# Side-chain swaps in a minibinder against a TIGR02569 family protein

The target is a TIGR02569 family protein from Actinomycetes, possibly a single domain of it. All structures and binding outcomes here are computed predictions, not measurements.

Target sequence: MHKQPPADVLAAFGCAEVPVRLEGGKGGTWRAGDIVLKPVEFAPETRWRAAALAEVAESAEFRIARPLRARDGEWIAGNRTSAGQPSLGWEASRLVTGRPDTSRPDDVIRAGIAFHQAIARLPRPGFLDFRTDPWAIGDRIAWAELPPEGSETAHSLLRPLLDARRPVESAAQAVHGDLPGNVLFAPGQPPAVIDWAVYWRPQAWAAAVAVADALCWYDATPGLIGRWAQLPEWRQLLIRALVYRIVTHDLAGHWTPGQVTAYQPAIAAVLS

Starting binder, 65 residues: SEERARRFRAVRRVRRFLRRNGFDEDEIQEVVEIWAEDGGEAMIEFLAPYLSPDRLRELRRILRS

Folding the sequences together gives this model.
Amino acid sequence: MHKQPPADVLAAFGCAEVPVRLEGGKGGTWRAGDIVLKPVEFAPETRWRAAALAEVAESAEFRIARPLRARDGEWIAGNRTSAGQPSLGWEASRLVTGRPDTSRPDDVIRAGIAFHQAIARLPRPGFLDFRTDPWAIGDRIAWAELPPEGSETAHSLLRPLLDARRPVESAAQAVHGDLPGNVLFAPGQPPAVIDWAVYWRPQAWAAAVAVADALCWYDATPGLIGRWAQLPEWRQLLIRALVYRIVTHDLAGHWTPGQVTAYQPAIAAVLS
Amino acid sequence: SEERARRFRAVRRVRRFLRRNGFDEDEIQEVVEIWAEDGGEAMIEFLAPYLSPDRLRELRRILRS
């Protein structure tokens, strides 16, 4: 179903190995030797993210998957067909060791804090104004930049969260809005932060998204909420994390009864 | 902010305008990428061969709103 990277794309990134499809995410991620290739979804975001990640200083607290330039010096290869037609193209990064571990939400949050500290001085990306995908809509609704929308199922889950939502004053910066599943652990190495989903929000909101996912999907107990309660405006960030996930789920996916059931206790725990 | 919300709404209106004028989703994506990277005048210049003067005036009204 997912198209593999073409031979000319592999050559453009200096790779001769046979690509192997990787599992996870939205699909479409491939490995060839020591590089990972992914289809570009929005070229301005890919270019901004790659330029930012090329300059990030790793530390004892985190690693990243370093972006790679194609042989022509560009971040994107294969963005034109042989006939000259536009194509979204491919981006590449260096393979990093490790595996996600959804049983370690506190470690995911700590890696995220270290990553966000390293990128705190980055300016707001202009491309964010131009994204209109379900995740962009979910983000804007969560932060009251768009009025609520969605199915009856989503509205029922959202109502108590929206009723409890109050303004926040925490400063925004570039953040990774999808840390769960995108922090890789390996023995003897710092955690690797991958697949940066770029948002402009308080860094503690990225932690709140990780908590919301852990409560809904990864068997975390409500004690996780309390362990991070020192973060500023924490309850309001947790509310926004749940709104973001529910709206995005409604727009990008479909509902099963088990999924509705997974959100309800997390909503109750955040609002108690 | 209000300005960022207004920009997002303008982008959604431009996407809808392009669909009504026969552009497919791949073409719309290319147009929005030009707008995001090179600005509104670059977008209008890119679109000019494909739209009537009336449609270009309509697009300029959307960008001003």
């Amino acid at each position: 179903m997912h198209k593999q990277p073409p031979a000319d794309v592999l050559a453009a990134f200096g790779c001769a190995e046979v690509p192997v499809r990787l599992e996870g995410g939205k699909g479409g991620t491939w490995r060839a030797g020591d590089i990972v290739l992914k289809p570009v979804e929005f070229a301005p975001e890919t270019r901004w993210r790659a330029a930012a990640l090329a300059e990030v200083a790793e530390s004892a607290e985190f690693r990243i998957a370093r972006p790679l330039r194609a042989r022509d010096g560009e971040w994107i290869a294969g963005n034109r067909t042989s006939a000259g037609q536009p194509s979204l193209g491919w981006e590449a990064s260096r393979l990093v060791t490790g595996r996600p571990d959804t049983s370690r939400p506190d470690d995911v949050i700590r890696a995220g804090i270290a990553f966000h500290q390293a990128i705190a001085r980055l300016p707001r990306p202009g491309f964010l104004d131009f994204r209109t995908d379900p995740w962009a809509i979910g983000d804007r609704i969560a932060w009251a930049e768009l009025p609520p929308e969605g199915s009856e199922t989503a509205h029922s889950l959202l109502r108590p969260l929206l009723d409890a939502r109050r303004p926040v004053e925490s400063a925004a910066q570039a953040v990774h809005g999808d840390l769960p599943g995108n922090v890789l652990f390996a023995p003897g190495q710092p955690p690797a932060v991958i697949d940066w989903a770029v948002y402009w929000r308080p860094q503690a909101w990225a932690a709140a998204v990780a908590v919301a996912d852990a409560l809904c999907w990864y068997d975390a107990t409500p004690g996780l909420i309390g362990r991070w309660a020192q973060l500023p405006e924490w309850r309001q960030l947790l509310i926004r994390a749940l709104v973001y996930r529910i709206v995005t789920h409604d727009l990008a996916g479909h509902w099963t009864p088990g999924q509705v059931t997974a959100y309800q206790p997390a909503i109750a725990a955040v609002l108690s | 902010s209000e300005e960022r919300a207004r920009r997002f709404r303008a982008v959604r209106r431009v996407r809808r305008f392009l669909r009504r004028n026969g552009f497919d989703e791949d073409e719309i994506q290319e147009v929005v990428e030009i707008w995001a990277e090179d600005g509104g005048e670059a977008m209008i210049e890119f679109l000019a061969p494909y739209l009537s003067p009336d449609r270009l005036r309509e697009l300029r009204r959307i960008l001003r709103s």

The binder meets the target with its first two helices. On helix 1, F8 lies among target T132, I137, R140 and L146, while R4 sits near the like-charged target R124. On helix 2, E33 rests along target F42, A43 and P44, and E37 forms a salt bridge with target R47. Binder V11, V32, W35 and A36 gather around target F130.

Each variant is built on and compared with the reference, the best design so far.

## 1. V11W, R12K, W35F, A36V

With these swaps on the binder, predicted binding is sharply down against the starting reference. The variant has no reliable placement, so its contacts cannot be read. The original V11, W35 and A36 all touch target F130, and R12 pairs with target E149. Reshaping so much around one ring may spoil the fit.

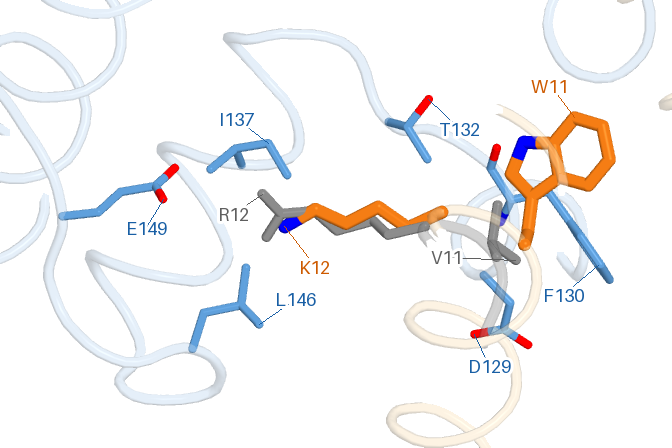
V11W and R12K near target F130, T132 and E149, with old side chains gray, new ones orange and target residues blue. Each close-up shows one of several predicted models, with close polar atoms joined by dashes; the text follows the consensus of the predictions, so the two can differ.

## 2. R12M, E33P

For predicted binding, this pair is strongly detrimental. M12 trades the salt bridge with target E149 for contact with target T132. P33 still touches target F42 and P44 but loses the hydrogen bond to the A43 backbone, and binder Q29 loses its bond to target E41. Proline may also distort helix 2.

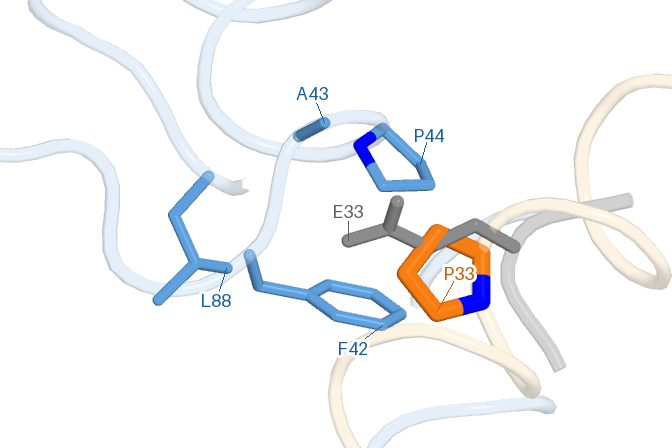
E33P beside target F42, A43, P44 and L88.

## 3. R12Y, R15N, E30M, A36I

Modelled affinity falls steeply relative to the reference. Y12 reaches target I137 and L146, N15 hydrogen-bonds to target T132, and M30 spreads over target P86 to L88. I36 keeps target F130 but exchanges P44 for F42. Elsewhere, binder R7, F8 and Q29 lose contacts, suggesting that the new packing disturbs the existing fit.

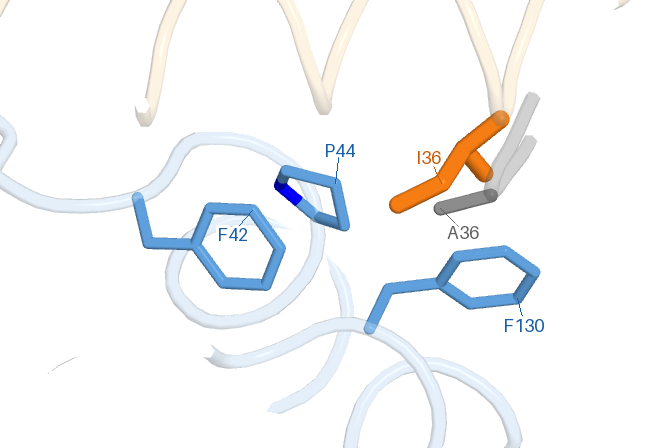
A36I among target F42, P44 and F130.

## 4. R4S, A5L

With these swaps, the complex is predicted to form much more readily. S4 removes a positive charge beside target R124 and hydrogen-bonds to target R124, D129 and R140. Where A5 only grazes target E145, L5 rests against target L146. Less repulsion, new hydrogen bonds and hydrophobic packing may all contribute. Both swaps carry forward into the new reference.

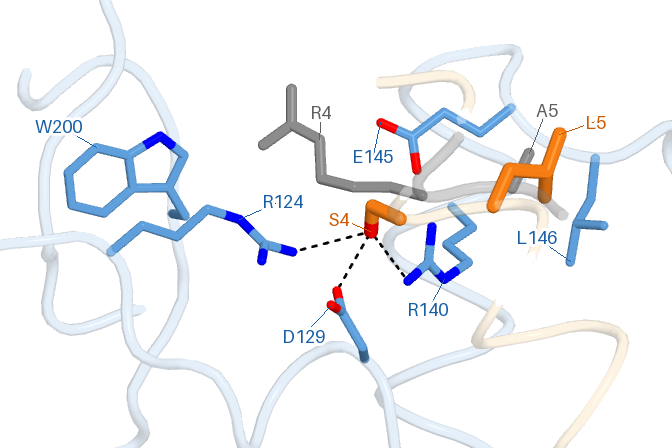
R4S and A5L near target R124, D129, R140, E145 and L146.

## 5. F8H, E33K

Carrying these swaps, the binder is expected to bind far worse than the reference. H8 gains hydrogen bonds to target R131 and R140 but loses target I137, perhaps a poor trade for nonpolar packing. K33 gives up the bond to the target A43 backbone and brings a positive charge near target R47, which probably repels it.

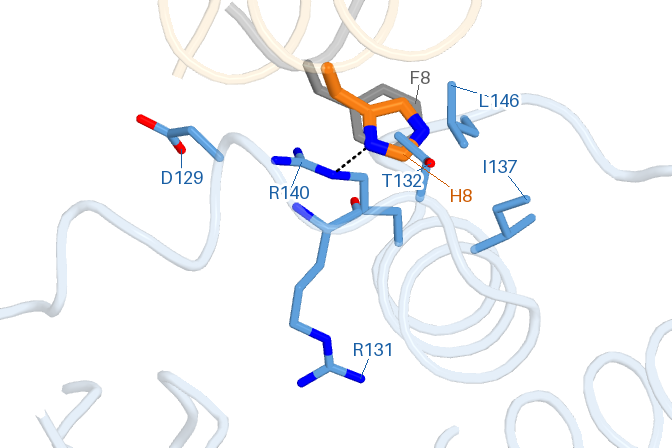
F8H among target R131, T132, I137, R140 and L146.

## 6. R7H, R12Q

In this variant, the modelled interaction is greatly weakened. H7 keeps target D129 but no longer reaches F130. Q12 touches target T132, as R12 does in the current reference, and binder E37 loses its packing against target R47. These modest changes do not readily explain so large a drop.

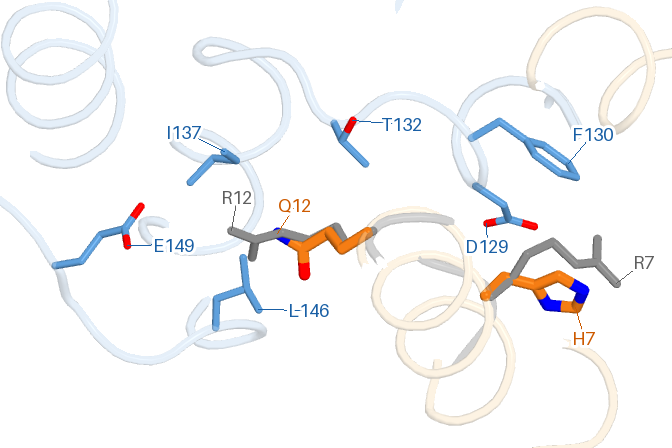
R7H and R12Q near target D129, F130 and T132.

## 7. W35F, A36L

These swaps send predicted binding far below the reference. Both original residues touch target F130, and A36 also meets target P44. The variant cannot be placed with confidence. One possibility is that the space at position 36 closely matches a methyl group, though loss of the larger ring at 35 may matter too.

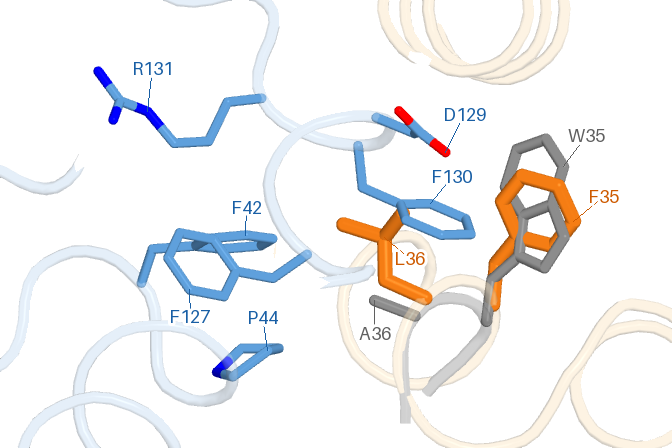
A36L and W35F laid onto the reference pose, near target F42, P44 and F130.

## 8. S4T, R15M, A36G, E37Q

As far as computed binding goes, this set is highly detrimental, and no dependable pose emerges. The swaps alter the serine bonded to target R124, D129 and R140, and remove the arginine bonded to target T132. They also take away the methyl against target P44 and F130 and the charge paired with target R47. Their effects cannot be separated.

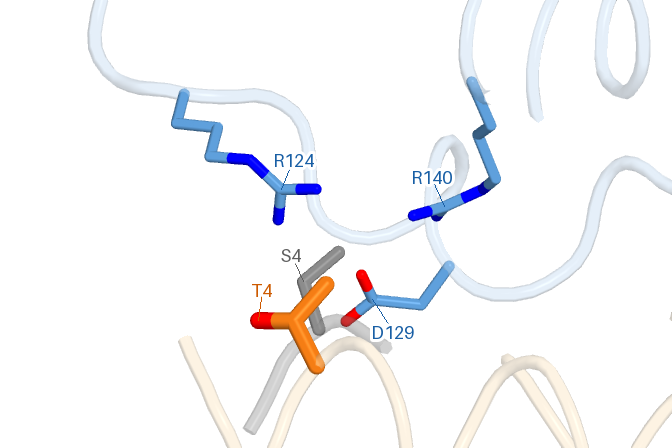
S4T beside target R124, D129 and R140.

## 9. R7I, Q29T, E33G, Y50L

For this variant, predicted affinity rises relative to the reference. I7 keeps contact with target D129 and F130 using a nonpolar side chain. T29 exchanges a hydrogen bond to the target E41 backbone for packing against target F42 and L88. G33 only skims target F42 and P44, and position 50, on helix 3, has no steady target contact before or after.

Binder D26 gains target L88, while binder S4 loses its bond to target R124 and binder E30 leaves target P86. Shorter side chains may let helix 2 settle better, but no swap is isolated. All four carry forward into the new reference.

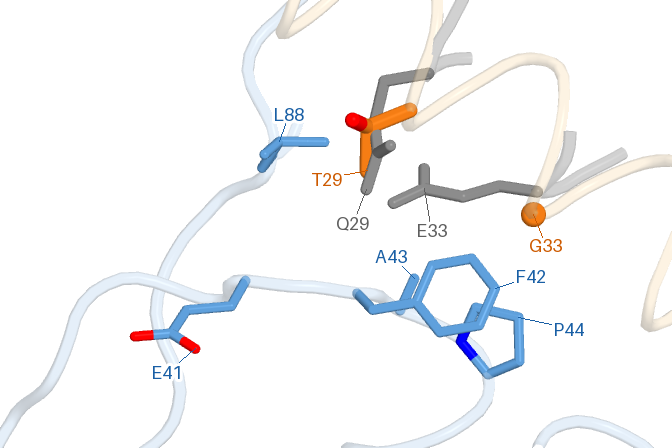
E33G and Q29T along target E41, F42, A43, P44 and L88.

## 10. S4L, V32K, A36L, E37I

After these swaps, the complex is expected to form far less readily. Its geometry is uncertain, so only the old contacts offer clues. Leucine cannot make the S4 side chain's hydrogen bonds to target D129 and R140, nor can isoleucine pair with target R47. K32 puts charge where valine meets target F42 and F130, and L36 adds bulk nearby.

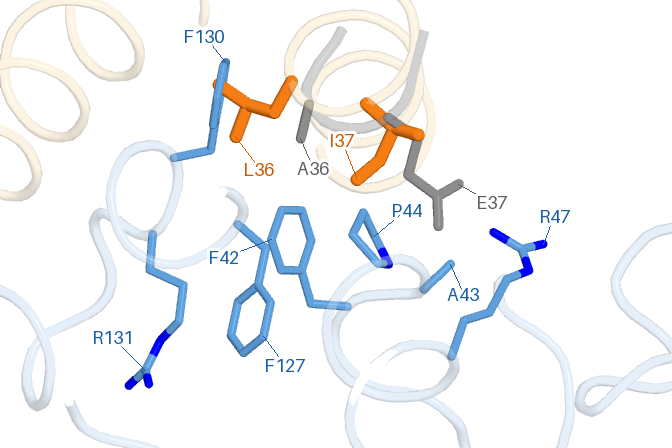
E37I and A36L laid onto the reference pose, near target P44, R47 and F130.

## 11. E27D, E37P

Carrying this pair, the binder is predicted to bind much like the reference. D27 keeps contact with target P86. P37 retains target P44 but loses the R47 salt bridge, and the bridge from binder E30 to target R80 also goes. Neither bridge appears essential here. The reference stays unchanged.

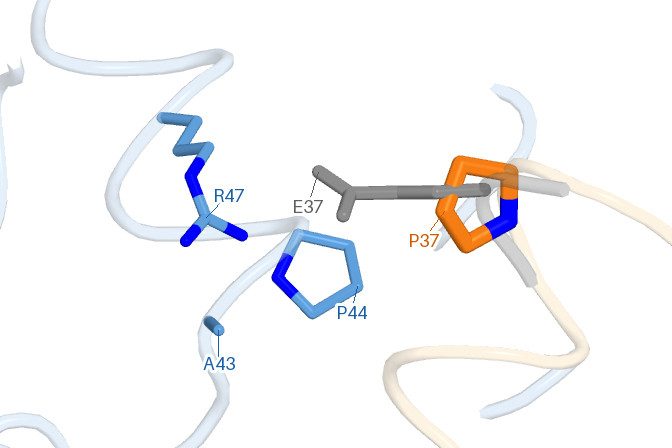
E37P beside target A43, P44 and R47.

## 12. F8Q, G33L

Here the computed interaction is greatly weakened. Q8 hydrogen-bonds to target D129 and R140 but abandons T132, I137 and L146, while L33 presses against target F42 and P44. The pose shifts, with binder L5 leaving target L146 and binder V11 leaving target T132. Losing the phenyl ring plausibly unseats helix 1, though bulk at position 33 may contribute.

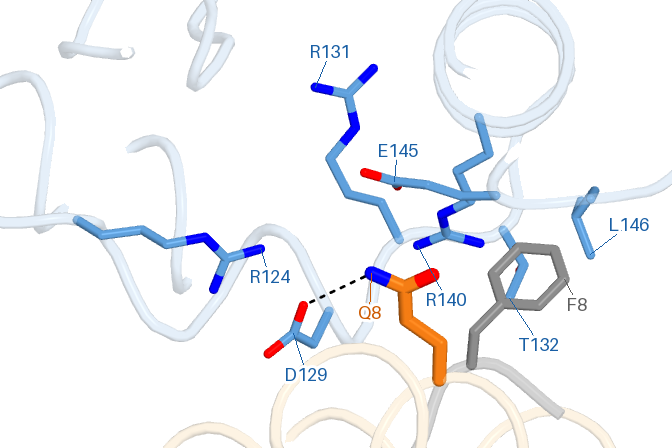
F8Q near target D129, T132, R140 and L146.

## 13. S4M, I7Y, R12V, E30Q

With these swaps, predicted binding is down against the reference. M4 loses the hydrogen bonds to target D129 and R140, whereas Y7 keeps target D129 and F130. V12 only brushes target T132, and Q30 loses the salt bridge with target R80. Since variant 11 tolerates losing that bridge, the helix 1 swaps seem the likelier cause.

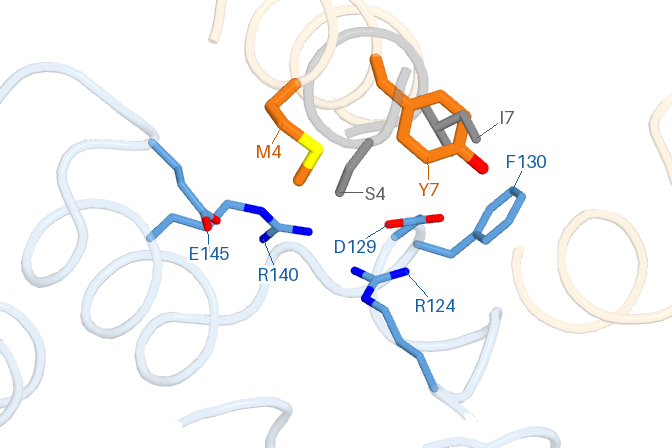
S4M and I7Y near target R124, D129, F130 and R140.

## 14. D26A, E30Y

For modelled binding, this pair is neutral. A26 touches target L88 as the aspartate does, and Y30 replaces the bridge to target R80 with packing against target P86 and S87. The exchange may balance out, or this patch may contribute little. Neither swap is kept.

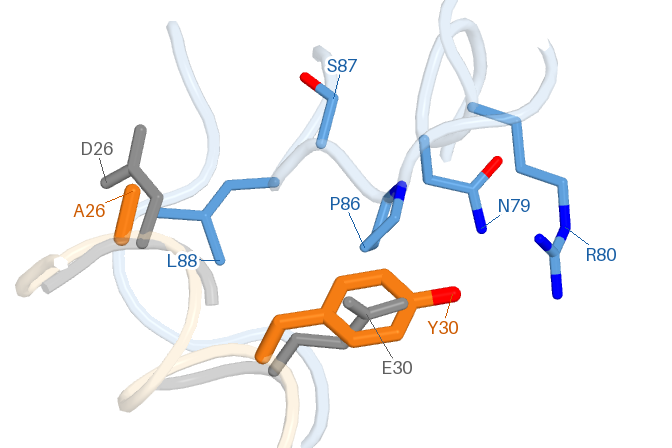
E30Y and D26A near target R80, P86, S87 and L88.

## 15. T29I, E30W

Predicted affinity stays about level with the reference. I29 meets target F42 and L88 just as threonine does. W30 gives up the salt bridge and lies across target N79, R80, P86 and S87. Covering more of this loop brings no evident gain, and the reference stands.

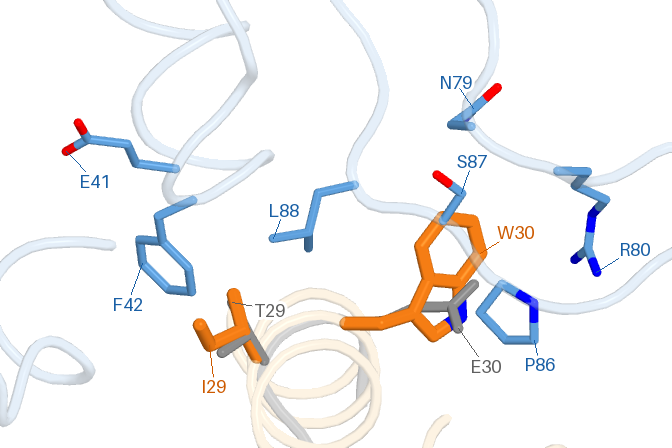
E30W and T29I near target F42, N79, R80, P86, S87 and L88.

## The final design

The best design is variant 9, which carries R4S, A5L, R7I, Q29T, E33G and Y50L. It is predicted to bind far better than the start, with a confidently modelled interface.

Final sequence: SEESLRIFRAVRRVRRFLRRNGFDEDEITEVVGIWAEDGGEAMIEFLAPLLSPDRLRELRRILRS

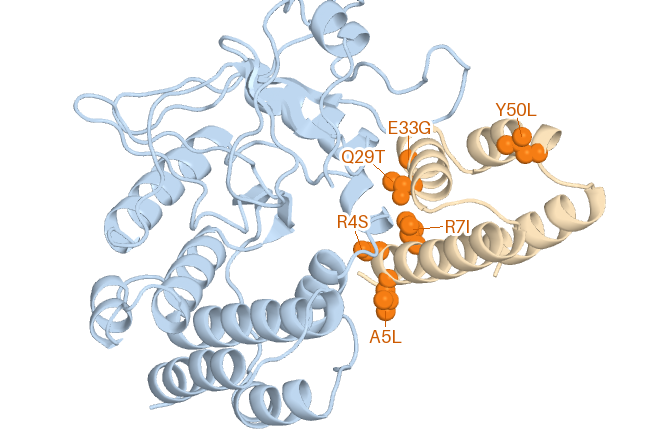
The whole final complex, with the target pale blue, the binder pale orange and side chains that differ from the start as orange spheres.

## What this target wants from a binder

On helix 1, the predictions favor phenylalanine at 8, against target T132, I137, R140 and L146. They also favor a small hydrogen-bonding serine at 4, facing target D129 and R140, together with leucine at 5 against target L146.

Around target F130, they favor the nonpolar set of binder I7, V11, V32, W35 and A36. Every variant that changes A36, to larger or smaller, is predicted to bind far worse, though always with other swaps present. Along target F42, the favored combination is threonine or isoleucine at binder position 29 with glycine at 33. Binder positions 26, 27, 30 and 37 appear more tolerant in the final design.

The predictions argue against polar replacements for binder F8, larger residues at 4, positive charge at 4, 32 or 33, and proline or leucine at 33. Because every variant combines swaps, each of these preferences remains an inference.